Antibody Fv against 8-oxo-dGTP diphosphatase

Target, 8-oxo-dGTP diphosphatase from Alphaproteobacteria: MKIVGTAIIADKEGRILIGQRPEGKDLAGLWEFPGGKQEAGETVEQCIVREIREELGVCCRVGNFLMSTSKAYPHGEFKLMFYRAELDGTAEPQPLVHQELRWVRPEELAQYAFPPADVEIINFLRGTPEN

Starting Fv: VH: QVQLQESGAELVRPGASVKLSCKASGYDITDNQINWVKQRPGQGLEWIGNIEPFFGIINYNQKFKDKATLTVDKSSNTAYIQLSSPTSEDSAVYYCTRTTAFGLYWGQGTTLTVSA VL: DIQLTQSPALMSASPGEKVTMTCSASSSVSFMYWYQQKPRSSPKPWIYLTSNLASGVPARFSGSGSGTSYSLTISSMEAEDAATYYCQQSKGNRLTFGGGTKLELK

Predicted complex (target, then binder):
């Protein structure tokens, strides 16, 4: 089972950074949270920092762990590990691998098409405070 | 060193609302979700609910939604559970936990006794 | 919510015996967590993400399973392993615990 580190990058207003998957990849055109596969010898947090630098050209600080989920493929299963993160410094993230980046409020997530593996984290982020 | 320190043991009369605290030390309380768990004497563990303090998201076990209120005070780095109208059924150890990728890390627990 | 049923509720084992306890979920979950609790103590993380040992857990412990069926195994019982073990799941960020398996030294 492989690990995927995934960042829920939030700003001070609670908006979340999402990126549109590029042409030529599985699920092209769908939106996703930035991240990628863990490499040998790194923690999931280190994986997230590396992937954010590679994908967005910025440094981030990884915060709290939010949840884990899994996604089955014909060739194996992946563990998706979701962490809150925030950008370090004032540099704007760049779409180095994504077609487009957007900062969205949690309630706006329903307006975007995401892969099925993201349903659980989306529902969590859109959650209504309950009794 | 990261720790959750819970308030000391409480003895209350039925109906007297009670508020238990869980102070985070060694980290910012907004950096973990906090769960509250009940354990009655000789019984198993029962999840009450959790709070994610950064986004302000709160989930309750349906059984406890009219009994428990979860809050976080960021300025004091402390999570709270308030129990309304306690009865003898509420006598238990109450744990706060922080959610990590490695599972739940537990405070030492607070014993609540509701005198009959 | 997802119910977790642990079996057996109570068991005994002699030093050196292999111990296996189970945790059954009412519907499929992605991962199972296990906690060890000794009397008058808080539960301790024991196994996370189904099969990973928490820090300090002896190598004689292992976890396995998928879907609705999970287990904790001790390859060779030691006296210090006598405790109550709880399984836990967190699907949808809503937690449930099993009823516990109390393991006693015979």

The site spans strand residues of the target and a helix carrying E120, F124 and L125. Numbering is sequential along each chain; binder residues are marked VH or VL, and unmarked residues are the target's. At the start, VH E52, F54, F55 and I57 in CDR-H2 cover a mostly nonpolar patch made of A10, I16, R84, F124 and L125. VH D31 forms a salt bridge with R84, and VH T99 and VH A101 rest on F65. The light chain meets S68 to S70, K79, M81, E120 and F124.

Structures and effects on binding are all computed, so they are plausible estimates rather than measurements. Each trial is compared with the working design, the best one so far.

Trial 1. VH I57K is expected to lower affinity for the target sharply. The isoleucine lies against F124 and L125, and with lysine the complex has no reliable predicted arrangement. A charge is probably hard to accommodate against these two hydrophobic side chains.

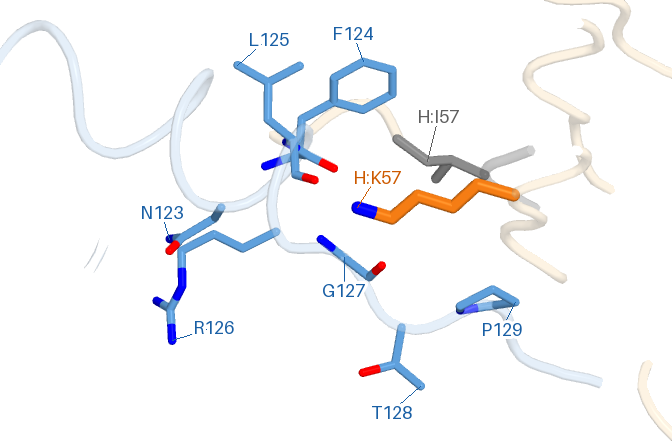
VH I57K overlaid on the earlier pose near target F124 and L125, with the old side chain gray, the new one orange and target residues blue. Only one of the repeated predictions is pictured each time, with dashes for its possible hydrogen bonds; a bond that most other predictions lack is treated as absent in the text.

Trial 2. The complex with VH N32D + VL N93G is likely tighter than with the working design, as modelled. VH residue 32 only grazes N64 in either form. Glycine gives up the packing of VL N93 against F124, leaving faint contact with M67 and F124, while VH F55 picks up I8. The Fv may settle better without the asparagine, but neither change is tested alone. Both are carried forward.

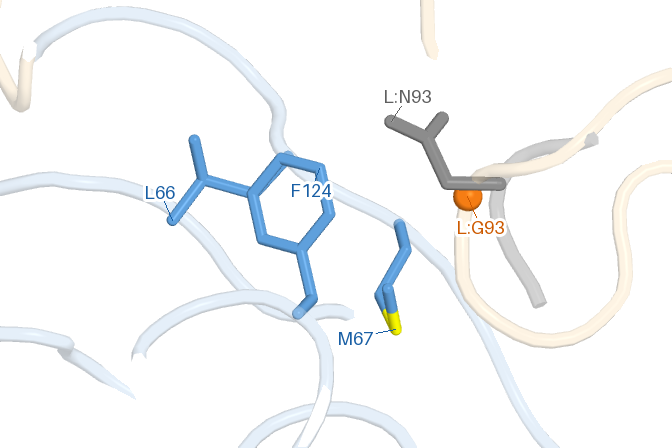
VL N93G beside target L66, M67 and F124.

Trial 3. Predicted binding after VH F54L + VL F31M + VL G92L deteriorates greatly. Beforehand, VH F54 lies on A10 and R84, VL F31 covers S68, T69 and K79, and the VL G92 backbone hydrogen-bonds to E120. The variant cannot be placed with confidence. Losing either ring could be responsible, as could putting bulk where glycine was.

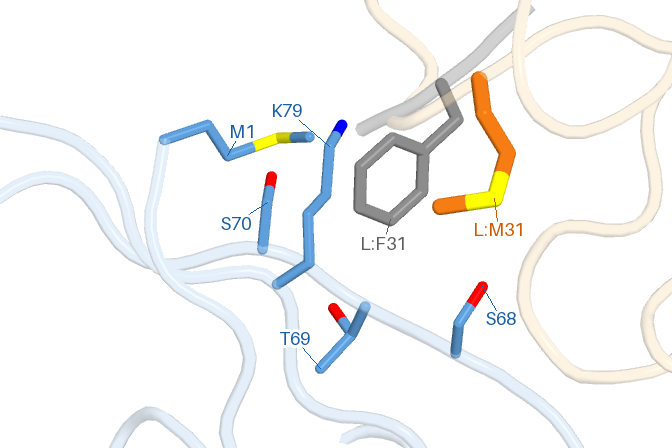
VL F31M near target S68, T69 and K79.

Trial 4. With VH E52Q + VH F55N, predicted binding goes down steeply. In the working design, VH E52 hydrogen-bonds to N64 and touches L66 and F124, while VH F55 sits among I8, A10, I16, R84 and L125. No dependable pose emerges for the variant. A small polar amide seems a poor substitute for a ring in such greasy surroundings, though the glutamine may contribute.

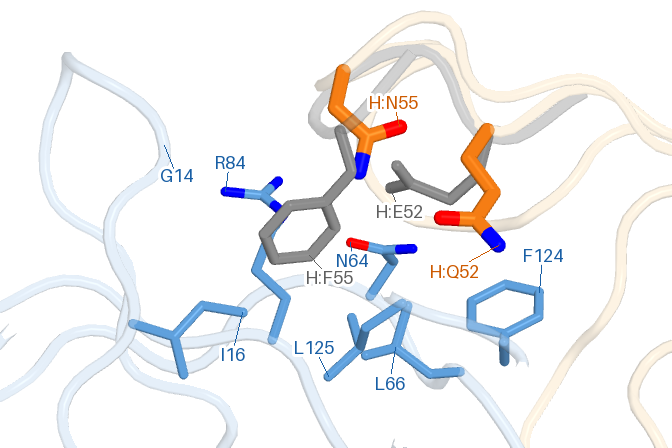
VH E52Q + VH F55N overlaid on the earlier pose, with target I16, N64, R84 and F124.

Trial 5. VH F55T + VL L49N is expected to lower affinity by a wide margin. The changes remove the ring from the patch around I8 and I16 and replace the leucine that touches M81. The new contacts are too uncertain to read. Both changes trade hydrophobic surface for polar groups, which plausibly accounts for the loss.

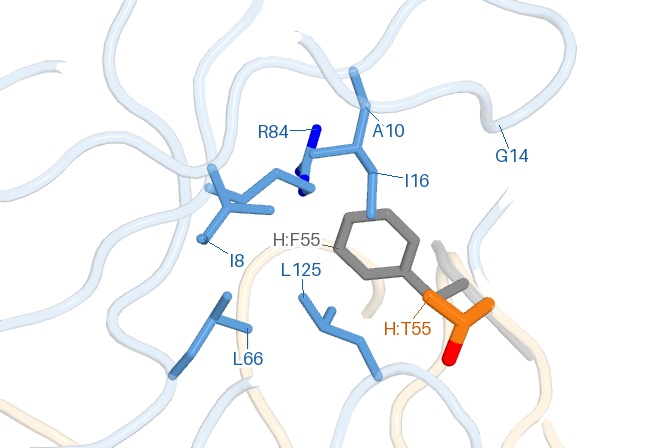
VH F55T overlaid on the earlier pose among target I8, A10, I16 and L125.

Trial 6. The complex bearing VL L49E + VL G92M + VL G93L is predicted to be looser. VL E49 exchanges contact with M81 for a hydrogen bond to S68 and a salt bridge with K79, and VL L93 packs against M67 and F124. However, VL M92 touches E120 without the former backbone hydrogen bond, and VL S30 loses its contact with T69 and its hydrogen bonds to S70. The new contacts apparently do not repay those they displace.

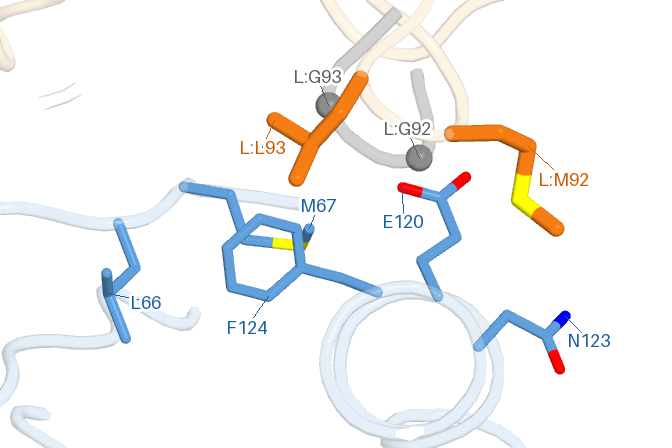
VL G92M + VL G93L near target M67, E120 and F124.

Trial 7. Predicted binding after VH E52I remains comparable. Isoleucine keeps the contact with F124 but not with L66, and cannot hydrogen-bond to N64. Nearby, VH D31 gains a backbone hydrogen bond to N64, VH Q33 reaches F124 as VH I57 leaves it, and VH F55 trades A10 for L66. Gains and losses seem to cancel, and the change is not kept.

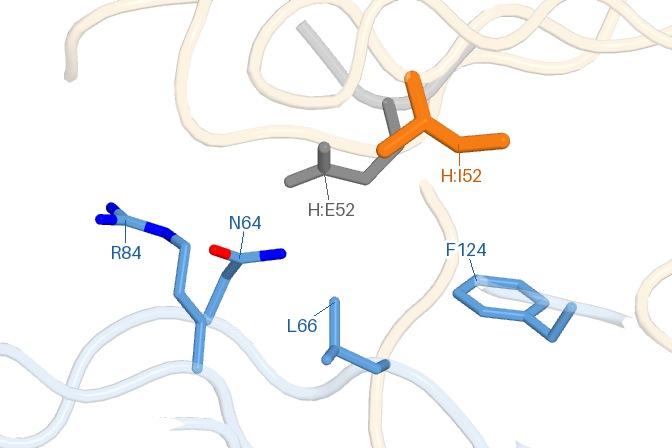
VH E52I with target N64, L66, R84 and F124.

Trial 8. With VH D28T + VH F54W + VL F31Y, computed binding goes down a long way. VH residue 28 has no stable contact before or after, and VH W54 meets A10 and R84 as the phenylalanine does. VL Y31 retains the old contacts, adding S70 and a hydrogen bond to the T69 backbone. These contacts do not explain the drop.

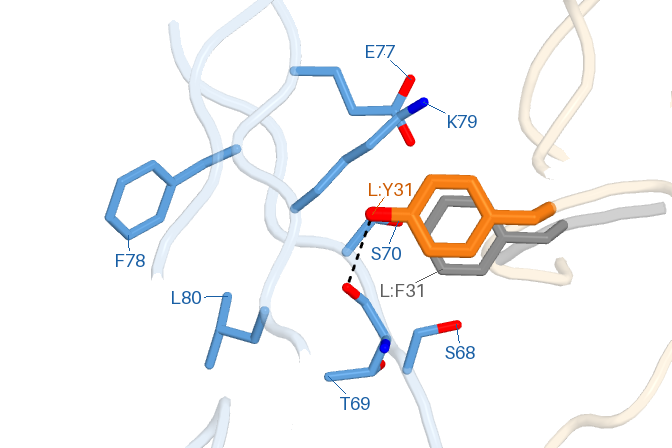
VL F31Y beside target S68, T69, S70 and K79.

Trial 9. VL F31Y + VL K91I is expected to lower affinity greatly. Here the tyrosine touches S68 and K79 but not T69. VL I91 still lies against E120, though without a positive charge to complement it, and the VL G92 backbone loses its hydrogen bond to that glutamate. VH Q33 gains contact with F124. Poorer pairing with E120 may matter, and so may the tyrosine, which appears in two large losses.

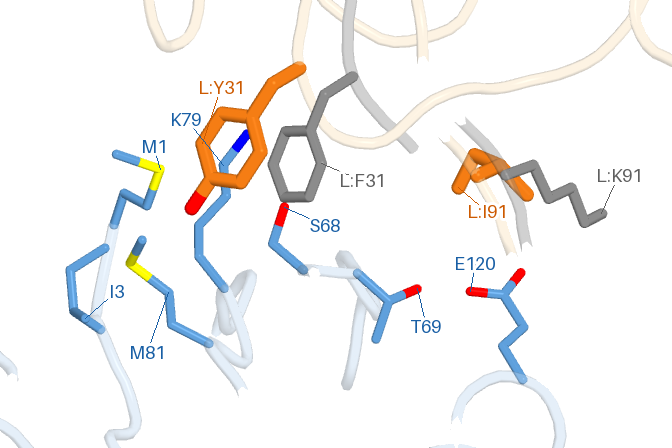
VL F31Y + VL K91I with target S68, K79 and E120.

Trial 10. The modelled complex with VH D31K + VL R94V is likely looser. VH D31 forms salt bridges with R61 and R84 in the working design, whereas lysine only brushes N64 and R84. VL residue 94 makes no lasting contact in either form. The likelier cause is therefore the charge reversal next to the target's arginines.

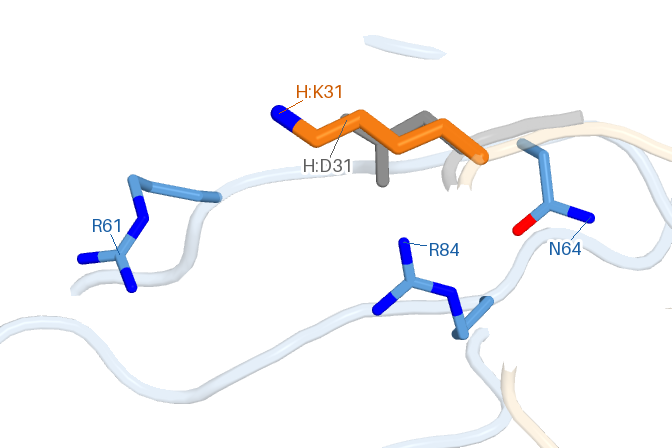
VH D31K near target R61, N64 and R84.

Trial 11. Predicted binding after VH Q33I improves. Glutamine hydrogen-bonds to the L66 backbone; isoleucine instead packs against L66 and F124. This single change suggests that covering these hydrophobic residues is worth more than the polar link. It joins the working design.

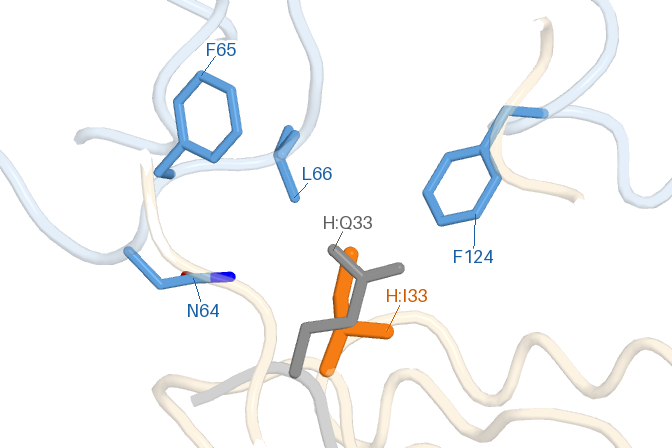
VH Q33I beside target L66 and F124.

Trial 12. With VH A101G + VL L49V, predicted binding falls sharply. VH A101 rests on F65, while glycine only skims F65, K79 and M81. The shorter VL V49 touches K79 in place of M81. Both changes remove nonpolar bulk, probably leaving the area around F65 and M81 underfilled.

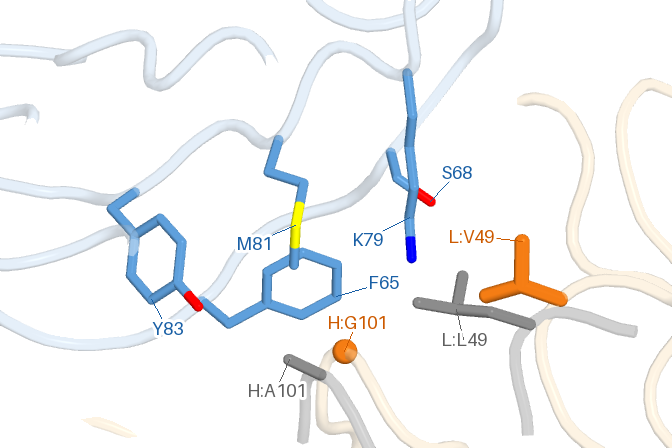
VH A101G + VL L49V with target F65, K79 and M81.

Trial 13. VH E52I + VH F55W + VL G92N is expected to raise affinity. VH W55 keeps the phenylalanine's partners, extends to G14, L66 and P106, and hydrogen-bonds to the G14 backbone, which its indole NH makes possible. VL N92 preserves the backbone bond to E120, packs against E120 and N123, and hydrogen-bonds to N123. VH residue 52 stays on F124, and VH I57 exchanges F124 for P106. Since VH E52I alone is neutral on the earlier design in trial 7, the other two changes are the likelier contributors. All three are carried forward.

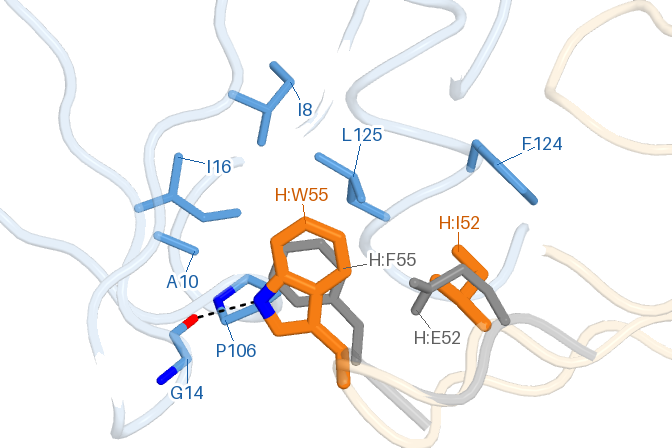
VH E52I + VH F55W among target G14, I16, P106 and F124.

Trial 14. The complex bearing VH T100F + VL S30Y + VL L49A is predicted to be looser. VH F100 makes as little contact with F65 as the threonine does. VL Y30 gains a hydrogen bond to E120 but gives up the serine's bonds to S70, and VL A49 scarcely reaches K79, against which the leucine packs. VH T99 also leaves F65, while E120 loses its contact with VL K91 and its bond to the VL N92 backbone. The larger residues may be pushing their neighbours out of place.

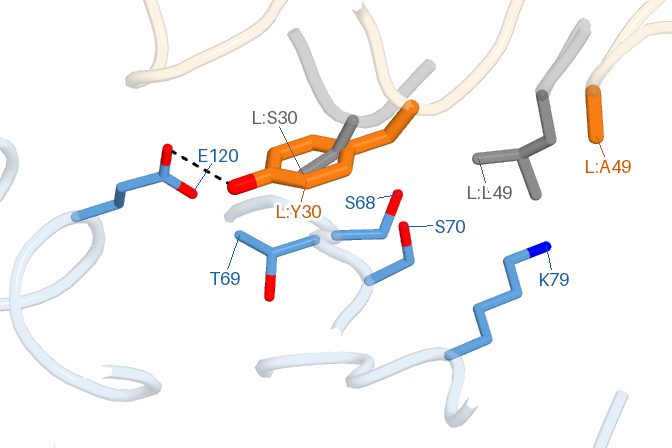
VL S30Y + VL L49A near target S70, K79 and E120.

Trial 15. Predicted binding after VH I52D + VH W55F + VH A101P deteriorates. VH D52 swaps packing on F124 for a salt bridge with R84. VH F55 lacks the tryptophan's reach to G14, L66 and P106, VH I57 also loses P106, and VH P101 stays on F65. VH D31 and VH D32 gain hydrogen bonds to N64, but the added polar contacts seem not to offset the lost packing and the lost bond to G14.

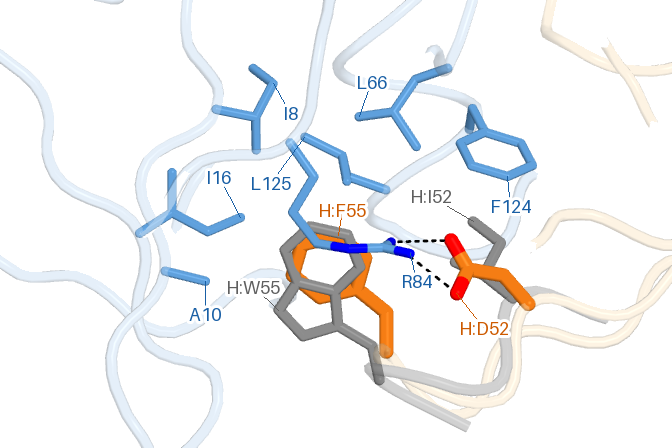
VH I52D + VH W55F with target I16, L66, R84 and F124.

The best design comes from trial 13 and carries VH N32D + Q33I + E52I + F55W with VL G92N + N93G. It is predicted to bind far better than the starting Fv, and its interface is modelled with confidence.

Final Fv: VH: QVQLQESGAELVRPGASVKLSCKASGYDITDDIINWVKQRPGQGLEWIGNIIPFWGIINYNQKFKDKATLTVDKSSNTAYIQLSSPTSEDSAVYYCTRTTAFGLYWGQGTTLTVSA VL: DIQLTQSPALMSASPGEKVTMTCSASSSVSFMYWYQQKPRSSPKPWIYLTSNLASGVPARFSGSGSGTSYSLTISSMEAEDAATYYCQQSKNGRLTFGGGTKLELK

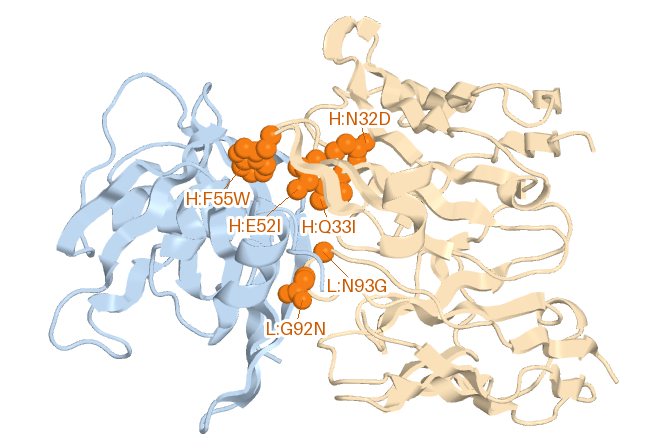
The whole final complex, with the target pale blue, the binder pale orange and side chains that differ from the start as orange spheres.

For this target, the predictions favor a hydrophobic heavy-chain core. Tryptophan at VH 55 covers the patch around I8, I16 and L125 and bonds to the G14 backbone. Isoleucines at VH 33 and VH 57 cover L66, F124, P106 and L125, while VH 52 accepts isoleucine or glutamate. The best design also retains VH F54 on A10 and R84, VH T99 and VH A101 on F65, and VL F31 and VL L49 by K79.

Around this core, they favor matched polar groups: an acid at VH 31 for R84, serine at VL 30 for S70, lysine at VL 91 beside E120, and asparagine at VL 92 for E120 and N123, followed by glycine at VL 93. They disfavor lysine at VH 57 and, less certainly because the evidence comes from combined changes, lysine at VH 31, small polar residues at VH 55, and replacing VH F54, VL F31 or VL L49. Extra contacts are not expected to help when they cost the existing hydrogen bonds to S70 or E120.